Side-chain replacements in a minibinder designed against adenosylmethionine decarboxylase

The target was adenosylmethionine decarboxylase, with the sequence: MEIKGQHAILDAWLAEWPGDDAILAACERAIDASGMHVECSTVKRFEPSGVTAVWILSESHFTVHTYPEHAYLSVDCYTCGTEGDPGAAIAALRELLSIKWLKYSLNSRGVLPERMHGPRSRPASALEA

The starting design was a 79-residue minibinder: GNPHILYKPFKDDKAAKEFYRLVLKYARKHGVSNYTLYSWKKGKDYYVKIISKEPLDEVEKDVMKEFKEWEEEEKKKSQ

Co-folded model of the target and the binder:
């Protein structure tokens, strides 16, 4: 069985902060645009501000953390299949929010490394002519 | 190896948004992952940049084709 995970990571600095509830609403619309289906969700609100919200999806999860004092939010979204489109969610967020600066990464998960990385990786093989 | 890069400036946010959307669309279509996509404004210009560990040549081809079609349709709307 192949592992087909993808991890979508977003950093977004907004030009204007619309409030945490507006962020949560935008996230729900973005998930809907992605074709991913929400099974349940939870929200933790912090004092004096900021929220963490998690949506459990049929295919995995979508999480947002807000930092209103920095006009910043982070999202991570893991998918374990090919049905949802996390890129569509991010495109929707870009349409819905006033983004000043945005960094989005999509990374494969569950792929065995082809070579070891680290300070003591195997030396390069000697090549013979 | 060396990263594969596609980078484009725009004079308005509408074009940058469409280009950004098309990059995501065609990266998915061609099964490209392991990339980072940036979008930002500096001065009056808007920028989109993708850096990928995987080749982007088919993505770029499709994006540029559909983006040019979108640009032509936008010109018709402004007449």
């Amino acid at each position: 069985m192949e592992i087909k995970g993808q991890h979508a990571i977003l950093d977004a600095w907004l030009a204007e902060w619309p409030g945490d509830d507006a962020i949560l609403a935008a996230c729900e619309r973005a998930i809907d645009a992605s074709g991913m289906h929400v099974e349940c969700s939870t929200v933790k609100r912090f004092e004096p501000s900021g929220v963490t919200a998690v949506w459990i999806l049929s295919e995995s999860h979508f999480t947002v953390h807000t930092y209103p004092e920095h006009a910043y939010l982070s999202v991570d979204c893991y998918t374990c299949g090919t049905e949802g489109d996390p890129g569509a969610a991010i495109a929707a967020l870009r349409e819905l929010l006033s983004i000043k600066w945005l960094k989005y990464s999509l990374n494969s998960r569950g792929v065995l490394p082809e070579r070891m990385h680290g300070p003591r990786s195997r030396p390069a093989s000697a090549l013979e002519a | 190896g060396n990263p594969h890069i596609l980078y484009k400036p725009f004079k308005d946010d509408k074009a940058a948004k469409e280009f950004y959307r098309l990059v995501l669309k065609y990266a998915r279509k061609h099964g490209v992952s392991n990339y980072t996509l940036y979008s930002w404004k500096k001065g009056k210009d808007y920028y989109v940049k993708i850096i990928s560990k995987e080749p982007l040549d088919e993505v770029e081809k499709d994006v540029m084709k559909e983006f040019k079609e979108w640009e032509e349709e936008e010109k018709k709307k402004s007449q």

All structures and effects on binding described here were computational predictions, and none was measured.

The first mutant carried Thr36Arg in the binder's second strand, where threonine had rested against target Lys103 and hydrogen-bonded to Ser105. It scored far below the starting design, which remained the reference, the best design so far. Arginine only packed against Ser105, the binder shifted, and its Asn34 lost a backbone hydrogen bond to target Leu106. A long, positive side chain probably fitted badly beside the target's lysine.

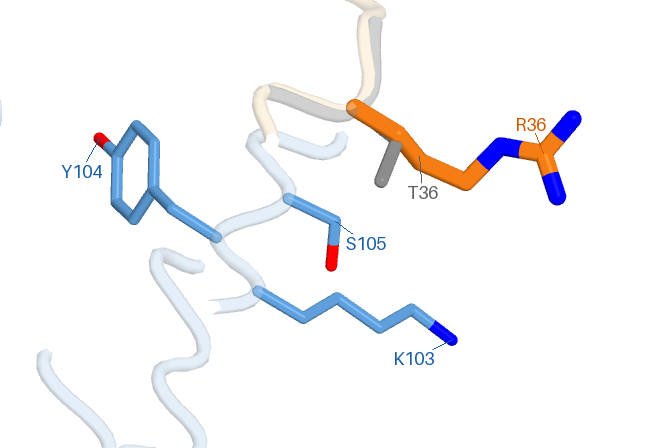
Thr36Arg near target Lys103, Tyr104 and Ser105, with the old binder overlaid on the new pose (old side chain gray, new orange, target residues blue). In every panel, a dashed line is a polar contact in that particular model; some don't hold up in repeat predictions, and the text doesn't count them.

The second mutant combined Ala16Val and Arg28Phe in the first helix with Lys41Leu in the second strand. Ala16 and Lys41 had only grazed target Arg94 and Lys100, respectively, whereas Arg28 had formed a salt bridge with Asp85 and hydrogen bonds to the backbone of Thr82 and Gly84. The combination was predicted to be neutral and was not kept. Val16 remained peripheral, Leu41 made a backbone hydrogen bond with Lys100, and Phe28 simply lay against Asp85. Either the arginine's polar contacts mattered little or the other replacements offset their loss.

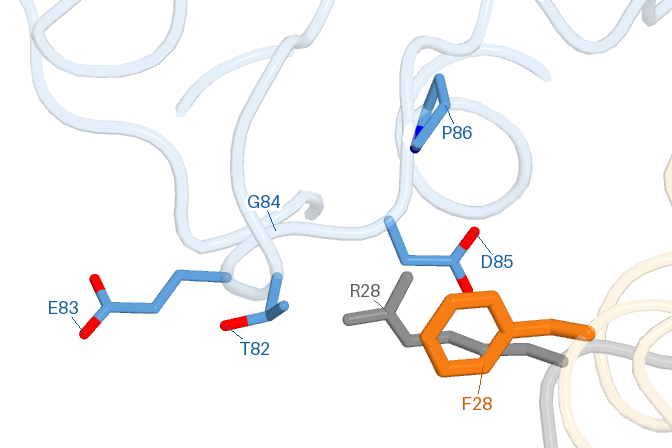
Arg28Phe beside target residues Thr82 to Pro86.

Arg28His altered the same contact with the target's Thr82 to Asp85 loop, this time alone. The mutant was a better predicted binder and became the reference. Histidine packed against Asp85 without the salt bridge or hydrogen bonds, so these were evidently dispensable. Elsewhere, binder Ser33 gained a hydrogen bond to the backbone of target Ser108, while Thr36 lost its bond to Ser105. The contacts did not clearly explain the improvement.

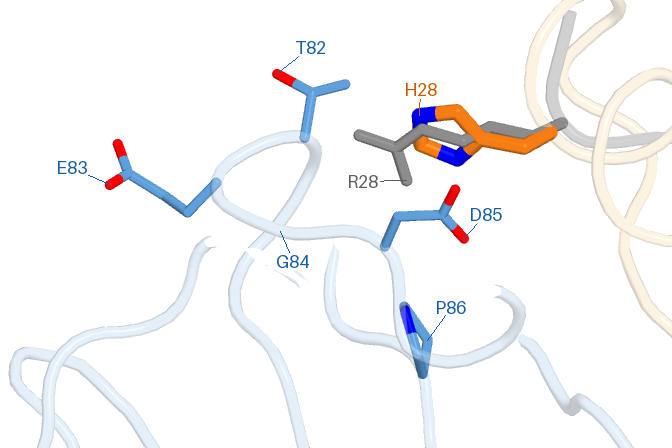
Arg28His and the target loop from Thr82 to Pro86.

Ser39Leu replaced a second-strand serine that had hydrogen-bonded to target Arg94 and met Leu102 through both packing and a backbone hydrogen bond. The predicted effect was strongly negative, and the serine stayed. The mutant could not be placed reliably on the target. A branched hydrocarbon cannot accept a hydrogen bond from arginine, and it may also have crowded the paired strands.

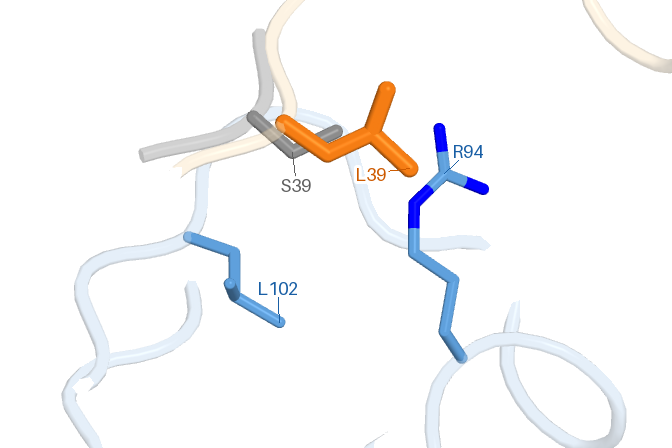
Ser39Leu near target Arg94 and Leu102, with the mutant superimposed on the reference pose.

Asp13Gly removed the first-helix carboxylate that had formed a salt bridge with target Arg94. This mutant scored far below the reference and was set aside. Glycine made no consistent contact, and the distant backbone hydrogen bond between binder Asn34 and target Leu106 disappeared. Loss of the charge pair was the likeliest cause, although the flexibility of glycine could also have weakened the helix.

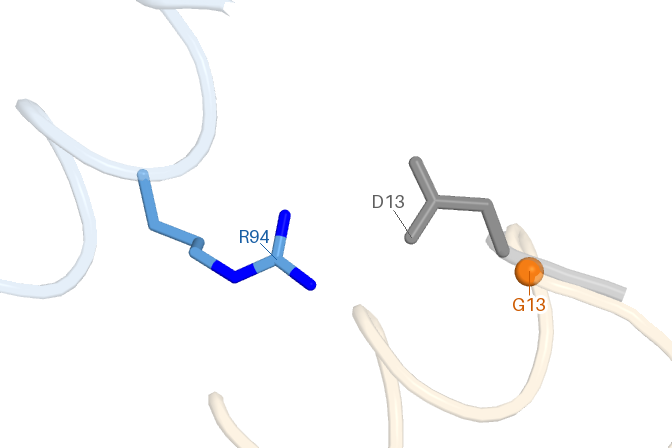
Asp13Gly opposite target Arg94.

Pro9Glu, Tyr20Leu and Ser39Glu were then introduced together. Pro9, in the first strand, had no consistent target contact; Tyr20, in the first helix, had packed against target Ile90, Arg94 and Leu102; and Ser39 had bonded to Arg94 and Leu102. The mutant scored far above the reference and took its place, with all three replacements carried forward alongside His28.

Glu39 formed a salt bridge with Arg94 while retaining the backbone bond to Leu102. Leu20 still packed against Arg94 and Leu102, though no longer Ile90, and Glu9 stayed clear of the target. Binder Asp13 added a hydrogen bond to Arg94 involving the backbone, and Lys17 gained a salt bridge with target Glu95. Holding Arg94 between two carboxylates offered a plausible explanation, but the contribution of each replacement could not be separated.

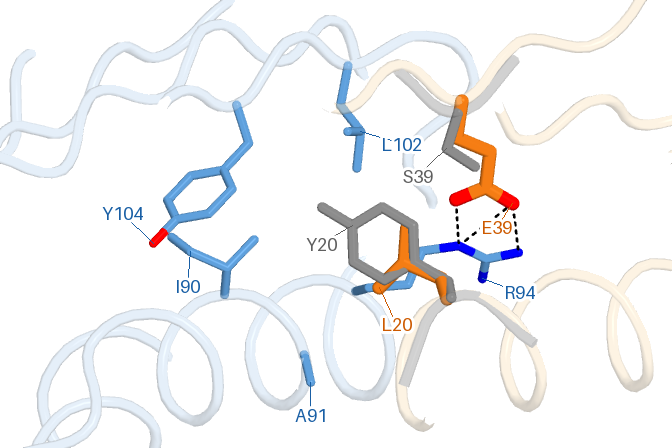
Ser39Glu and Tyr20Leu among target Ile90, Ala91, Arg94, Leu102 and Tyr104.

Arg21Val shortened a first-helix side chain that had leaned on target Ala91. It was predicted to be neutral, and the reference was unchanged. Valine also reached Ala91, suggesting that this modest nonpolar contact needed neither the length nor the charge of arginine.

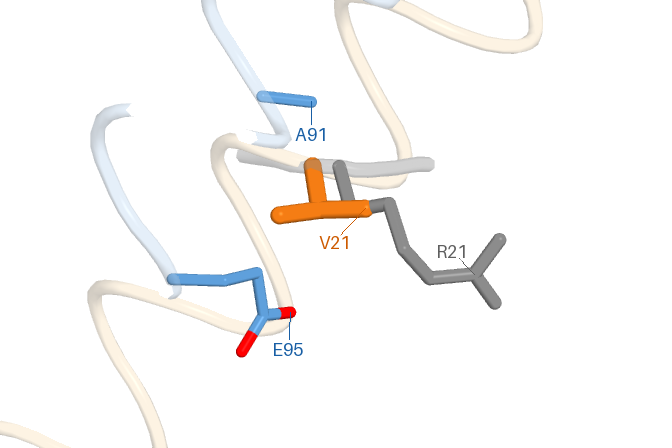
Arg21Val near target Ala91 and Glu95.

His28Asn exchanged the ring lying against target Asp85 for a small amide. The mutant scored level with the reference, so histidine was retained. Asparagine preserved the packing and added a hydrogen bond to Asp85. That bond brought no evident benefit, perhaps because water competes well for polar groups on a loop.

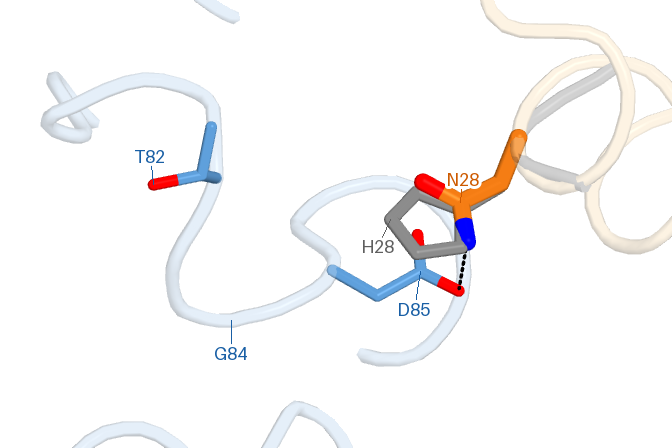
His28Asn with target Thr82, Gly84 and Asp85.

Arg21Lys kept the positive charge of the binder residue touching target Ala91. The predicted effect was negligible, and arginine remained. Lysine packed against Ala91 as arginine and valine had, consistent with a position that needed little more than some aliphatic surface.

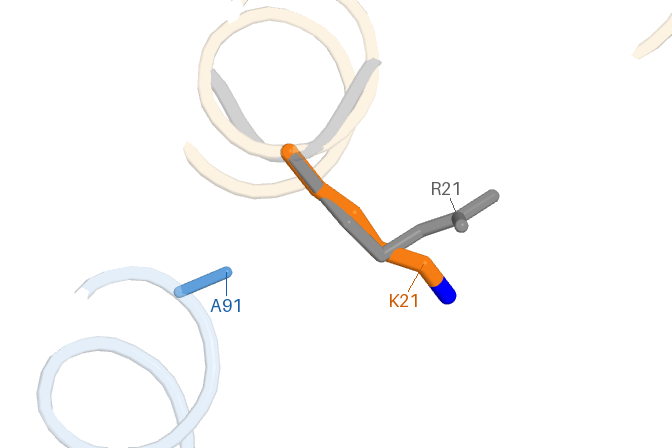
Arg21Lys next to target Ala91.

Ser33Met lay in the loop preceding the binder's second strand, where serine had contacted target Leu106 and hydrogen-bonded to Ser108. The mutant was neither a better nor a poorer predicted binder and was not adopted. Methionine spread across Gln6, Leu106, Asn107 and Ser108. Its broader packing may merely have compensated for the lost hydrogen bond.

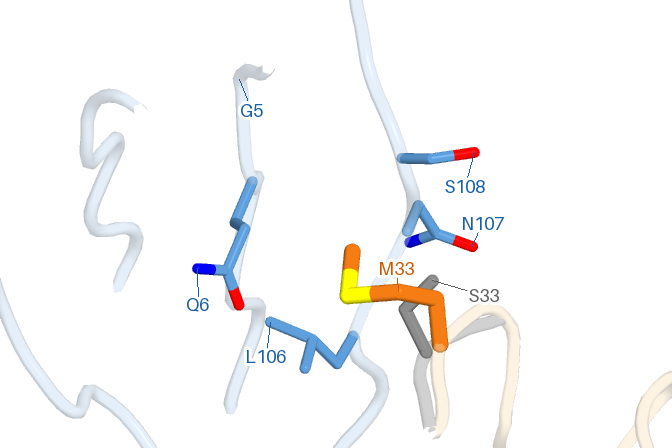
Ser33Met among target Gly5, Gln6, Leu106, Asn107 and Ser108.

Ala16Ser added a hydroxyl to a helical residue that had only brushed target Arg94. It scored about the same as the reference, which was retained. Serine made equally marginal contact, so this position probably lay too far out to influence the arginine.

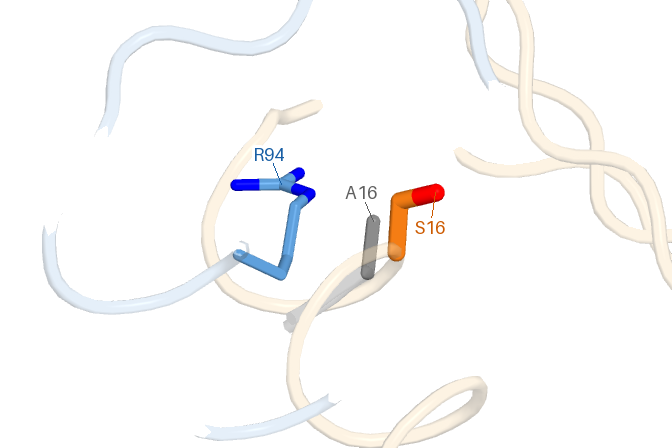
Ala16Ser in the vicinity of target Arg94.

Another mutant brought together Arg21Phe, Asn34Pro and Tyr35Trp. Arg21 had touched target Ala91. In the second strand, Asn34 and Tyr35 had both made backbone hydrogen bonds with target Leu106, with Asn34 also bonding to Ser108 and Tyr35 packing against Tyr104 and Leu106. The combination was predicted to be strongly deleterious and was discarded. Phe21 contacted Ala91 and Arg94, and Trp35 reproduced the tyrosine's contacts, but Pro34 lost the hydrogen bonds and merely touched Asn107. Proline lacks the amide hydrogen used in strand pairing and was the leading suspect, although it was not tested alone.

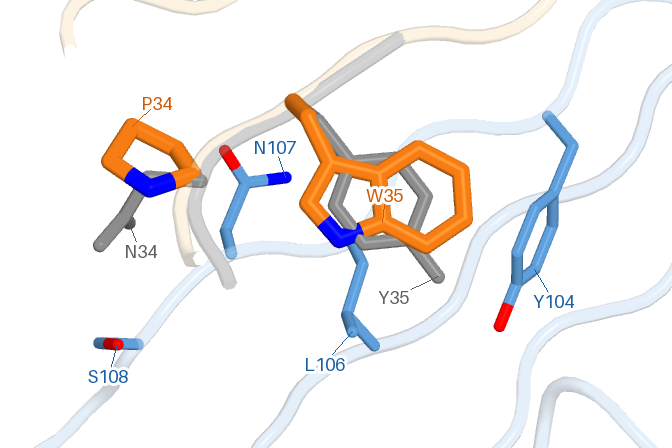
Tyr35Trp and Asn34Pro along target Tyr104, Leu106, Asn107 and Ser108.

Leu37Phe enlarged a second-strand residue whose backbone had been hydrogen-bonded to target Tyr104. The mutant was a poorer predicted binder, and leucine was kept. Phenylalanine preserved that bond and packed against Leu102 and Tyr104, but binder Leu24 lost contact with target Ala91, Asp13 lost its backbone-mediated bond to Arg94, and Asn34 lost its pairing with Leu106. The ring appeared to gain local contact by disturbing its neighbors.

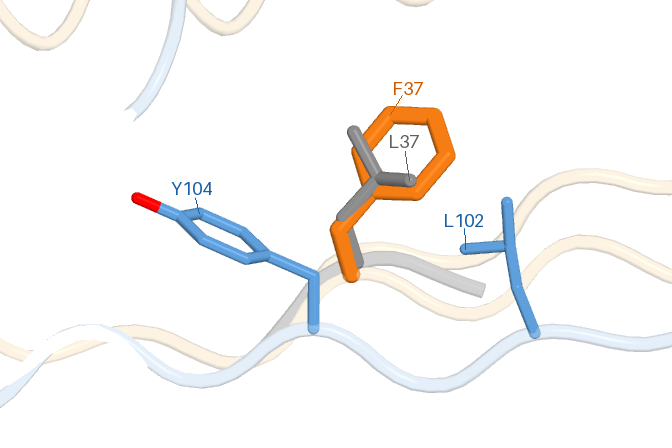
Leu37Phe beside target Leu102 and Tyr104.

Leu37Phe was also combined with Leu24Asn and Asn34Met. Leu24, in the first helix, had sat against target Gly87, Ile90, Ala91 and Tyr104, while Asn34 and Leu37 had paired with the target strand. This mutant scored far below the reference and was dropped. No dependable bound arrangement emerged. Phe37 was already unfavorable alone, and placing a polar amide on the hydrophobic patch or removing the Asn34 side chain's bonding to Ser108 could have compounded the loss.

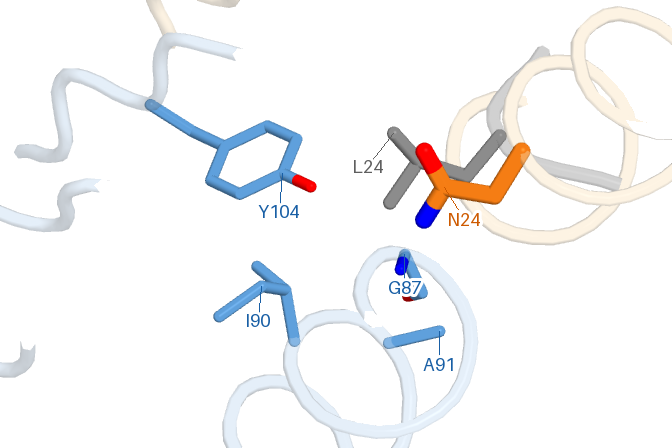
Leu24Asn near target Gly87, Ile90, Ala91 and Tyr104, with the mutant superimposed on the reference pose.

Asp13Ser, Leu20Phe and Leu24Met changed three positions along the first helix. Asp13 had formed a salt bridge with target Arg94, Leu20 had packed against Arg94 and Leu102, and Leu24 had covered the patch around Ile90. The predicted effect was strongly negative, leaving the reference in place. Ser13 had no stable contact, Phe20 touched the same residues as leucine, and Met24 retained only Gly87 and Tyr104. The missing carboxylate recalled Asp13Gly, but reduced hydrophobic packing may have contributed too.

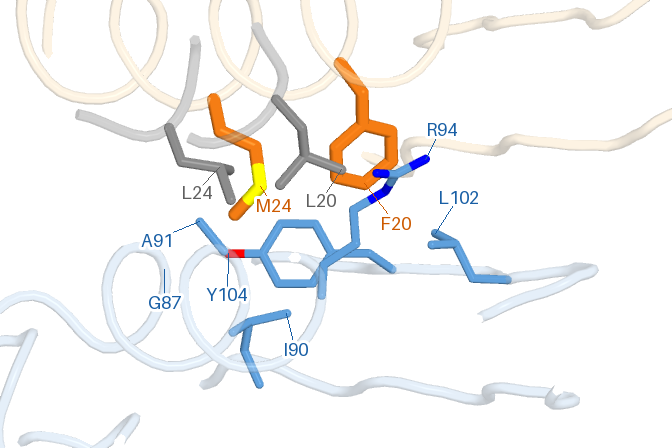
Leu24Met and Leu20Phe facing target Gly87, Ile90, Ala91, Arg94, Leu102 and Tyr104.

Leu24Phe alone put an aromatic ring in place of the leucine that had contacted target Gly87, Ile90, Ala91 and Tyr104. It was predicted to be deleterious and was not carried forward. Phenylalanine reached all the same residues, yet binder Asp13 lost its backbone-mediated bond to Arg94. The larger ring may have displaced the helix slightly, though the contacts gave little direct explanation.

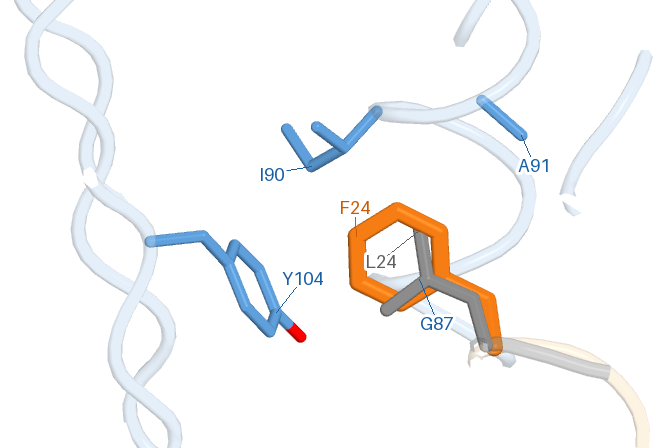
Leu24Phe against target Gly87, Ile90, Ala91 and Tyr104.

Lys17Gln, Leu24Met and Glu39Ala were examined together. Lys17 and Glu39 had formed salt bridges with target Glu95 and Arg94, respectively, and Leu24 had occupied the hydrophobic patch. The mutant was a much poorer predicted binder and was rejected. Gln17 hydrogen-bonded to Arg94, Met24 touched only Ala91, and Ala39 kept only its contacts with Leu102. Even the unchanged Asp13 lost its bonds to Arg94. The loss of the charge network and the poorer packing probably both counted, in unknown proportions.

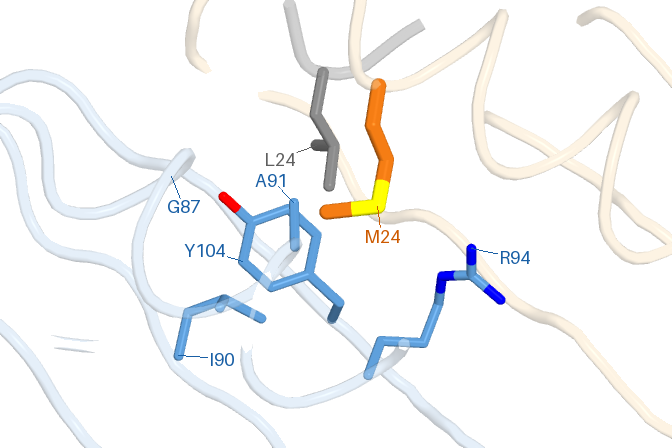
Leu24Met with target Gly87, Ile90, Ala91, Arg94 and Tyr104.

The best design overall carried Pro9Glu, Tyr20Leu, Arg28His and Ser39Glu, scored far above the starting design and had a confidently predicted interface. Its sequence was: GNPHILYKEFKDDKAAKEFLRLVLKYAHKHGVSNYTLYEWKKGKDYYVKIISKEPLDEVEKDVMKEFKEWEEEEKKKSQ

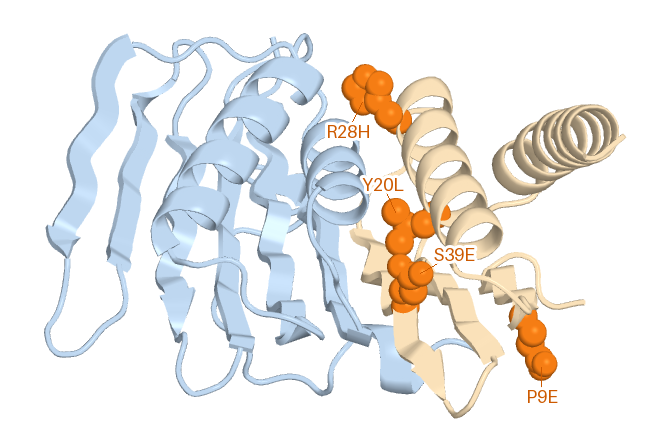
The final complex, with the target pale blue, the binder pale orange and side chains that differ from the start as orange spheres.

Taken together, the predictions favored a binder strand, residues 34 to 41, paired through its backbone with target Lys100 to Leu106, and a binder helix lying against target Gly87 to Glu95. Target Arg94 was best served by carboxylates at binder positions 13 and 39, with Lys17 nearby pairing with target Glu95. The hydrophobic surface of target Ile90, Ala91, Leu102 and Tyr104 suited medium-sized aliphatic side chains, with leucine at binder positions 20, 24 and 37. Histidine or asparagine sufficed at position 28, and positions 16, 21 and 33 tolerated the single replacements tried without benefiting from them. The predictions argued against removing the acid at 13, placing leucine at 39 or arginine at 36, and introducing phenylalanine at 24 or 37. Proline in the pairing strand and asparagine or methionine at 24 also appeared best avoided, although these were seen only in combination with other replacements.